# A helical minibinder against a Leptospira anti-sigma factor antagonist

The surface that the binder covered on its target, an anti-sigma factor antagonist from Leptospira, was formed mainly by two helices and their adjoining loops. It offered a patch of leucine, isoleucine and valine side chains, bordered by a serine and by charged residues.

Target sequence: MSGKERVVISLNYEVLNGDHENLRAFLNSHLEGSPSLVVLDLQEVQVLTSIALGALVAFANRLRSQGTRLETVNVSPKLLEIIKIVSLDQTLGIR

Starting binder, 75 residues long: SRDEREIESFRRQVERLGREPLPARTFRRIAIELLAIARRLRDQLKDRDKRLLGEVYRIFDDLLAVVFAYVDRNS

Predicted structure:
């Protein structure tokens, strides 16, 4: 309950190209400190599969249900356009 | 089954979107509608049929590939 913690999760293709359960476990491992804000950093990523995108959305929904804020940063212009076409930009907290 | 018929209908609609030259507004509208279908089928099959759920995810990957290709051609 002490001061709020911010955690940054840097995603890369090694993590994103793994199977769904590995990606989910990787994401959830960052929640052990009960952070108040989670930041997804997509600086190294230009493409997402539906499995990876689905895992990120599930993670976002989990955080929302727990009252944890989510931001997603450094999204490439092309990936951002895709995310907006499928109407997931608000879900992922795009900044 | 009914679930299998819905999945096949979804697959055919995604394939059709990938083949047709559409204006951006129409493409976006149809892509959003297909995403809604994907979410509905995922919710229907979650905890009920892992094999069919896997098929829905594969078709969703195809939908994303179609959207990526469209953006590449029209950017």
């Amino acid at each position: 309950m002490s001061g709020k913690e911010r955690v940054v999760i840097s995603l890369n293709y090694e993590v994103l190209n793994g199977d769904h359960e590995n990606l989910r476990a990787f994401l959830n491992s960052h929640l052990e400190g009960s952070p108040s804000l989670v930041v997804l950093d997509l600086q190294e990523v230009q493409v997402l599969t539906s499995i990876a995108l689905g895992a990120l959305v599930a993670f976002a929904n989990r955080l929302r249900s727990q009252g944890t804020r989510l931001e997603t940063v450094n999204v490439s212009p092309k990936l951002l356009e895709i995310i907006k076409i499928v109407s997931l930009d608000q879900t992922l907290g795009i900044r | 089954s009914r679930d299998e018929r819905e999945i096949e209908s979804f697959r055919r609609q995604v394939e059709r979107l990938g083949r047709e030259p559409l204006p951006a507004r129409t493409f976006r509208r149809i892509a959003i509608e297909l995403l809604a279908i994907a979410r509905r089928l995922r919710d229907q099959l979650k905890d009920r049929d892992k094999r069919l759920l896997g098929e829905v995810y594969r078709i969703f990957d195809d939908l994303l590939a179609v959207v990526f290709a469209y953006v590449d051609r029209n950017s």

All structures described here were computed models of the complex, and all binding outcomes were predictions drawn from them, not measurements. Each step made one swap in the baseline, meaning the best design up to that point.

At the start, binder helix 3 supplied most of the interface. Its L64, V67, F68 and V71 covered the hydrophobic patch, Y57 and D61 hydrogen-bonded to target S50, and D72 paired with target K78. Binder helix 2 contributed R28 and L35.

## Helix 2 beside target I85 and V86

Step 1, I to A at position 32, probably made no difference to predicted binding. Both side chains only grazed target I85 and S87, so there was little packing to lose. Binder R28 gained a salt bridge to target E81, but the starting design remained the baseline.

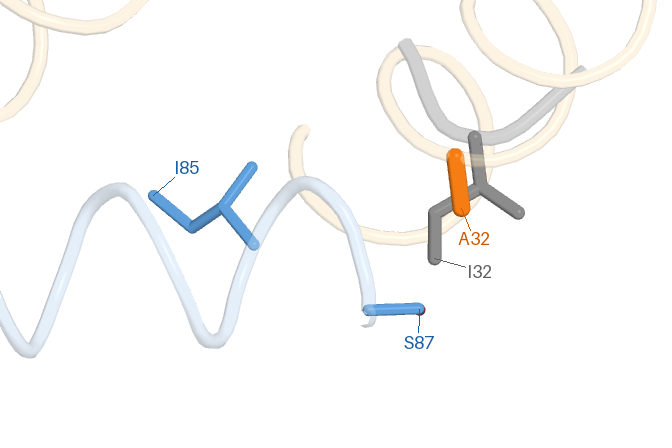
I to A at position 32 near target I85 and S87, with the old side chain in gray, the new one in orange and target residues in blue. Each close-up shows one of several predicted models, with close polar atoms joined by dashes; the text goes by what most predictions agree on, which may be fewer bonds.

In step 2, the variant with L to A at position 35 was predicted to be a better binder than the baseline. Alanine still rested against target V86, and its smaller size may have let the helix settle differently. The binder shifted: its R28 paired with target E81, and its F60 moved from target S50 to V86 and L88, while two hydrogen bonds to S50 disappeared. A35 was carried forward.

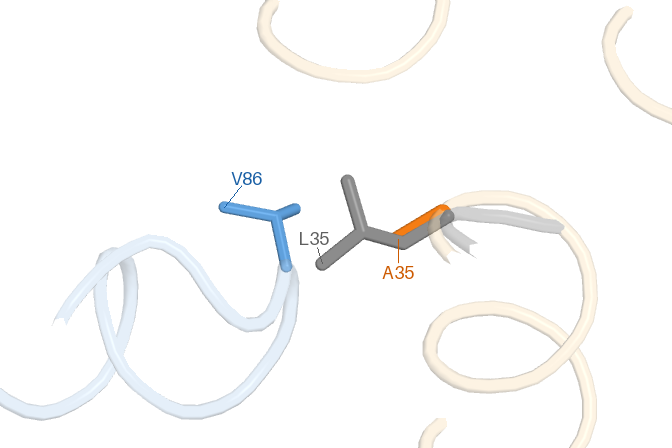
L to A at position 35 beside target V86, with the old binder laid onto the new pose.

In the presence of R to K at position 28, step 3, modelled binding appeared unaffected. Lysine, also long and positively charged, preserved the salt bridge to target E81 and the packing against I85. Binder F60 lost touch with target V86, and the swap was not kept.

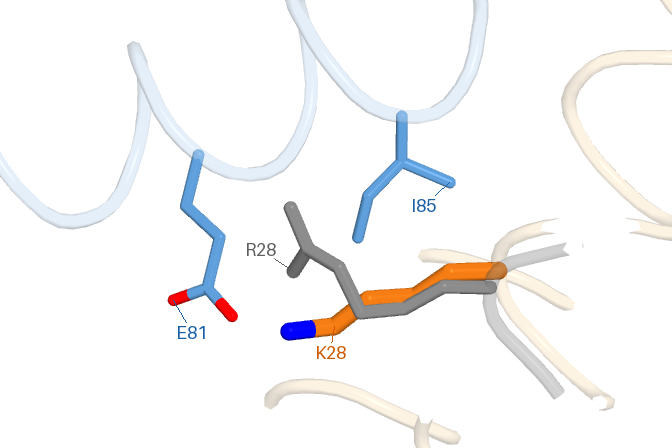
R to K at position 28 with target E81 and I85.

## The middle of helix 3

With F to V at position 60, step 4, the binder was expected to grip the target less well. The ring had reached target V86 and L88, whereas the shorter valine met only S50. Losing that hydrophobic cover was a plausible cause, and F60 stayed.

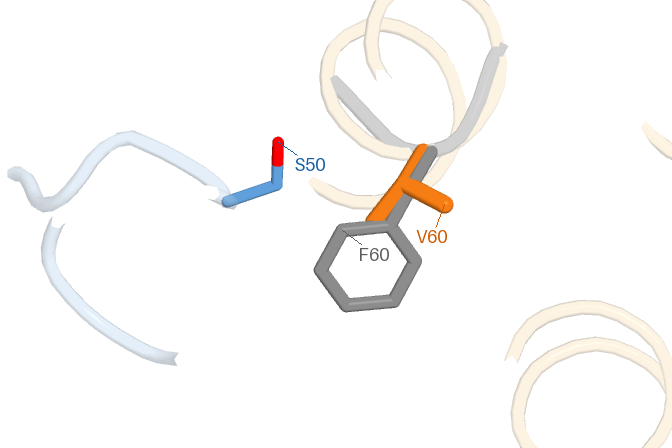
F to V at position 60 beside target S50, with the old binder laid onto the new pose.

Step 5 set L to F at position 64 against the baseline, and its computed binding was inferior. Leucine had lain against target L53 and V86; phenylalanine touched L48, T49, L53 and I82. Binder R39 and D61 gained hydrogen bonds, but R28 lost its salt bridge, and F60 and F68 lost some packing. The ring seemed to fit at its neighbours' expense, so L64 was retained.

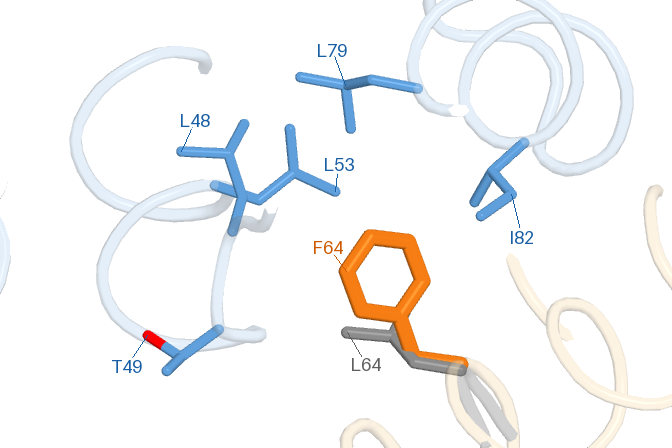
L to F at position 64 among target L48, T49, L53 and I82, overlaid on the new pose.

## Helix 2 along target I85 to L88

Step 6, A to I at position 35, probably impaired binding severely, according to the prediction. Alanine had sat against target V86, but the variant could not be placed reliably. Since alanine had also beaten leucine, space here seemed tight, perhaps especially for a side chain branching close to the backbone. A35 stayed.

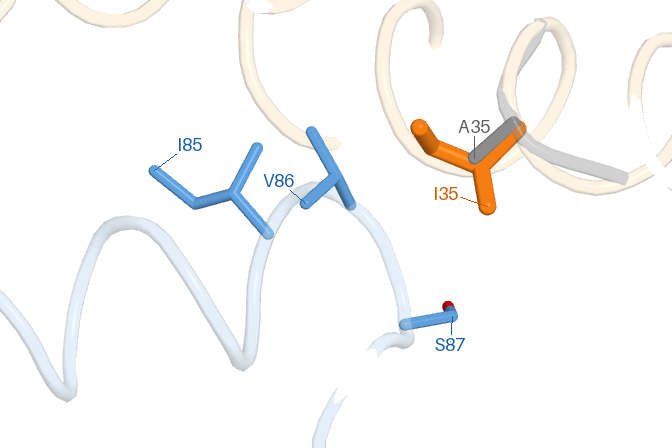
A to I at position 35 near target I85, V86 and S87, with the variant laid onto the earlier pose.

In step 7, the variant with R to I at position 39 was predicted to be a far worse binder and was dropped. Arginine had only brushed target V86 and S87, and the variant had no dependable pose, so contacts could not explain the loss. Isoleucine's branched beta carbon may have fitted poorly at this point on the helix.

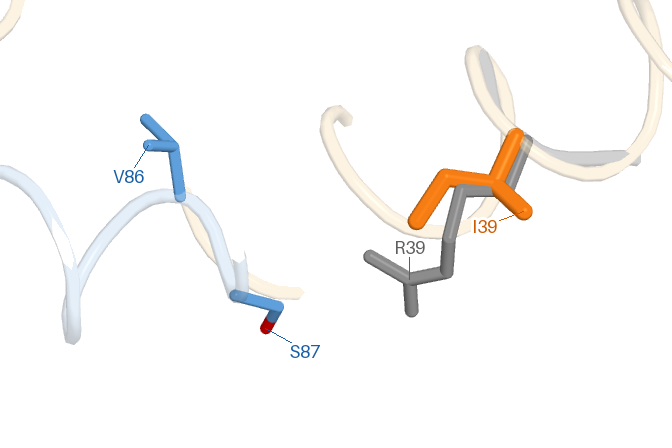
R to I at position 39 near target V86 and S87, overlaid on the earlier pose.

In the presence of A to W at position 31, step 8, modelled binding appeared greatly diminished. Alanine had been just within reach of target I85, and tryptophan left the binder's placement uncertain. The bulky indole may have held the helix away from the target. A31 was retained.

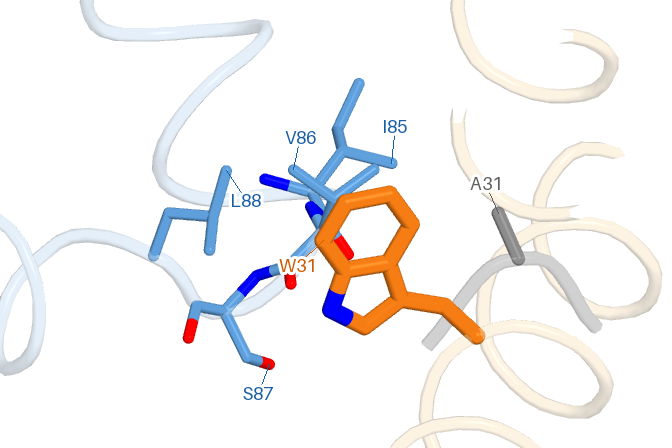
A to W at position 31 near target I85 through L88, overlaid on the earlier pose.

## Around target I82 and I85

With V to I at position 71 in helix 3, step 9, the binder was expected to hold the target more weakly. Valine had touched target K78, E81 and I82, and isoleucine kept only the latter two. Binder I32 and D61 gained contacts while F60, V67 and F68 each lost one, suggesting that the extra carbon disturbed the wider fit. V71 stayed.

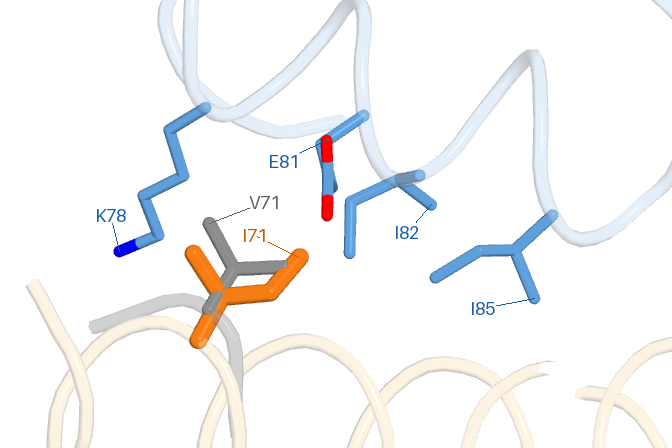
V to I at position 71 with target K78, E81, I82 and I85, overlaid on the new pose.

Step 10 set I to A at position 32 against a baseline that now carried A35, and its computed binding was superior. Isoleucine had skimmed target I85, and alanine skimmed I85 and S87. Binder R28 added packing against target E81, while binder F60 left target V86. These small changes explained little, but the contrast with step 1 suggested that the swap's value depended on position 35. A32 joined the baseline.

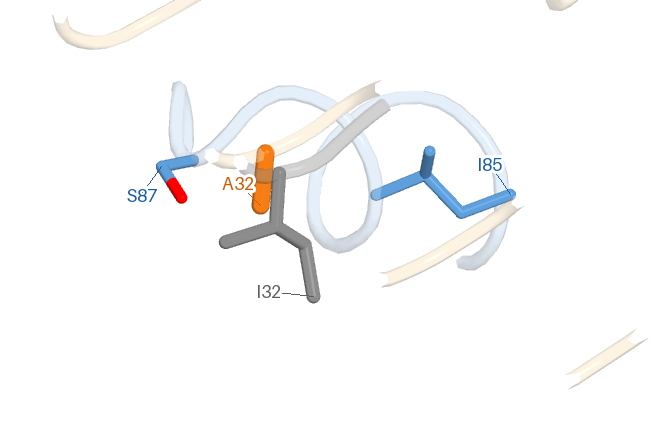
I to A at position 32 with target I85 and S87.

## The target loop at S87 and L88

Step 11, R to L at position 39, probably improved binding by a large margin, going by the prediction. In this baseline, arginine had hydrogen-bonded to the backbone of target V86 and S87; leucine instead nestled against L88. The pose shifted, bringing binder R42 onto target G54 with a hydrogen bond and restoring the bond from the binder's Y57 backbone to target S50. Binder R28, L64 and V67 gave up some packing.

Hydrophobicity alone could not account for this, since isoleucine had fared so badly in step 7, albeit before A32 was adopted. Leucine branches farther from the backbone and suits helices better, which may have mattered. L39 was carried forward.

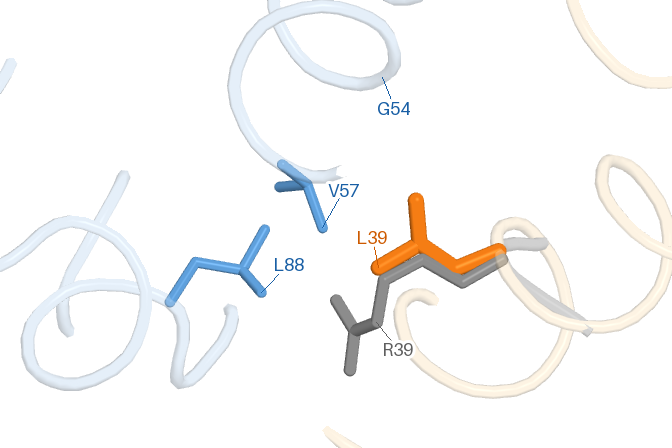
R to L at position 39 with target G54, V57 and L88, overlaid on the new pose.

## Helix 3 between target S50 and K78

In step 12, the variant with V to I at position 67 was predicted to be about as good a binder as the baseline. Both residues lay against target I82 and I85, so the added carbon seemed tolerated without finding a new partner. V67 stayed.

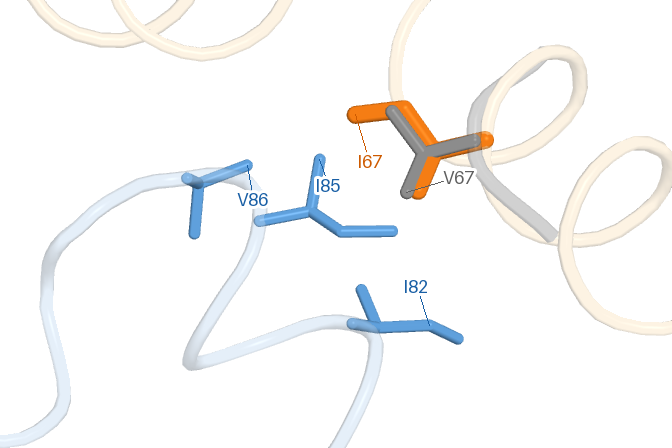
V to I at position 67 with target I82, I85 and V86.

In the presence of D to S at position 61, step 13, modelled binding appeared essentially unchanged. Aspartate had hydrogen-bonded to both the backbone and side chain of target S50, which serine scarcely reached, and binder R42 also lost its packing against target G54. Those hydrogen bonds may have done little more than repay the cost of displacing water. D61 was retained.

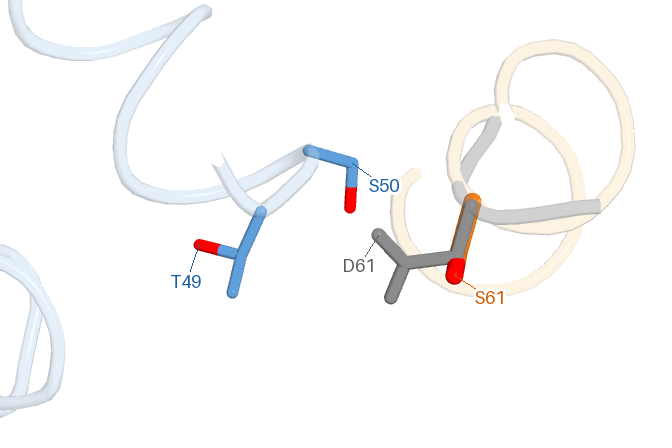
D to S at position 61 with target T49 and S50.

With F to S at position 68, step 14, the binder was expected to grip the target better. The ring had pressed against target K78 and I82, whereas serine hydrogen-bonded to K78. A small polar residue plausibly suited this charged border better than a bulky aromatic one. S68 entered the baseline.

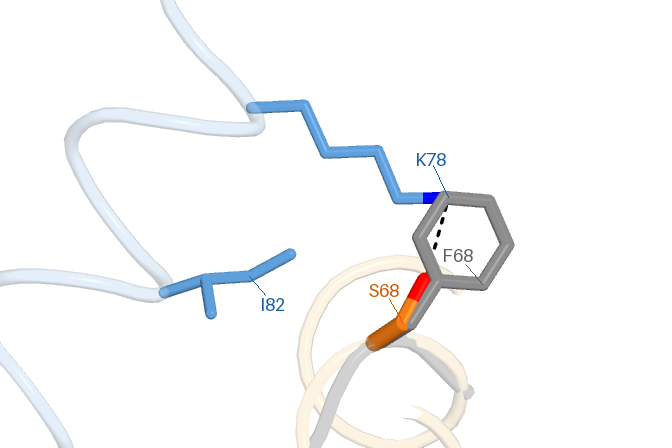
F to S at position 68 with target K78 and I82.

Step 15 set D to R at position 72 against that baseline, and its computed binding was indistinguishable. Reversing the charge removed the salt bridge to target K78, and arginine found no lasting partner. Binder S68 lost its hydrogen bond too, hinting that step 14 owed more to removing the ring than to adding that bond. D72 stayed.

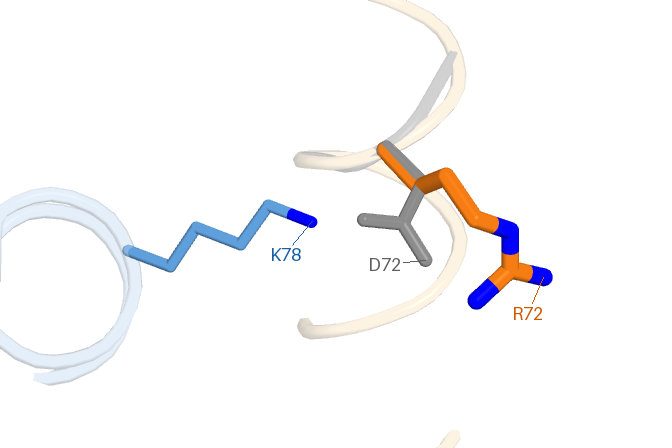
D to R at position 72 near target K78.

## Helix 2 opposite target E81 to S87

Step 16, A to M at position 32, probably left predicted binding where it was. Alanine by now rested on target V86, while methionine leaned on S87. A flexible side chain could apparently find room, so smallness was not a strict requirement. The swap was not kept.

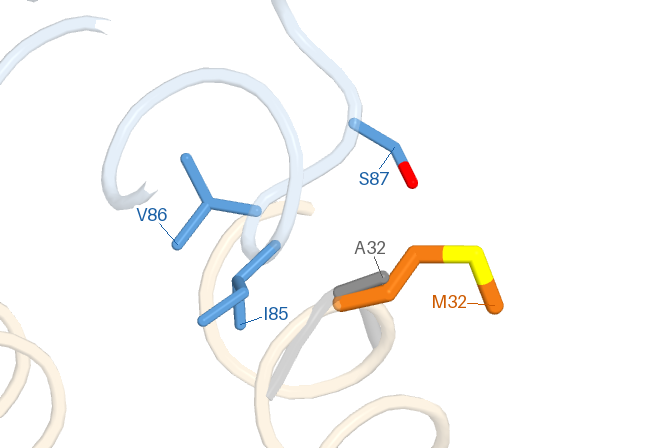
A to M at position 32 with target I85, V86 and S87.

In step 17, the variant with R to V at position 28 was predicted to bind about as well as the baseline. Valine kept the contact with target I85 but lost the salt bridge to E81, suggesting that this charge pair contributed little. R28 was retained.

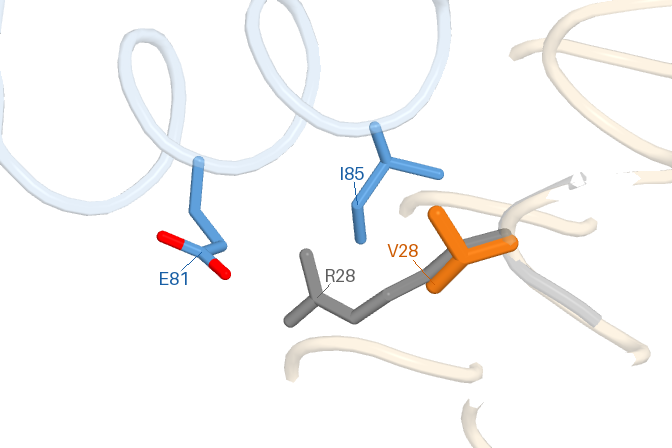
R to V at position 28 with target E81 and I85.

## The interface as a whole

The best design came from step 14 and was predicted to bind far better than the start. It combined I to A at position 32, L to A at position 35, R to L at position 39 and F to S at position 68.

Final sequence: SRDEREIESFRRQVERLGREPLPARTFRRIAAELAAIALRLRDQLKDRDKRLLGEVYRIFDDLLAVVSAYVDRNS

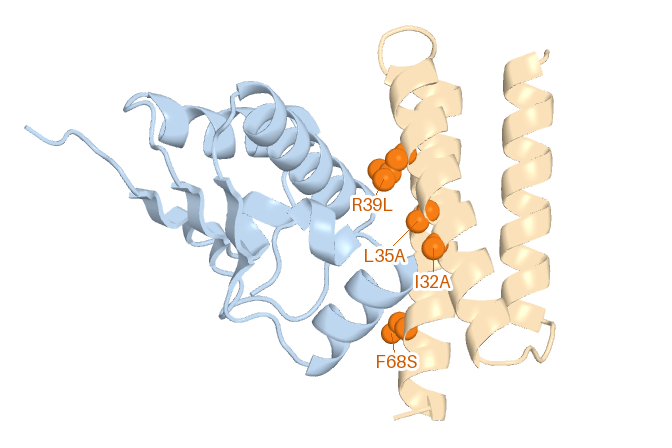
The whole final complex, with the target in pale blue, the binder in pale orange and the side chains that differ from the start as orange spheres.

On binder helix 2, the predictions favored alanine at positions 31 and 35, beside target I85 and V86, and leucine at position 39, against target L88. Position 32 accepted alanine or methionine. On helix 3, they favored keeping F60, L64 and V71, with valine or isoleucine at position 67 over target I82 and I85, and a small polar serine at position 68 beside target K78. The polar contacts of binder R28, D61 and D72 could each be given up at little predicted cost.

The swaps to avoid most were tryptophan at position 31 and isoleucine at position 35 or 39, followed by valine at 60, phenylalanine at 64 and isoleucine at 71. Overall, the predictions favored hydrophobic side chains of closely matched size and shape over added bulk.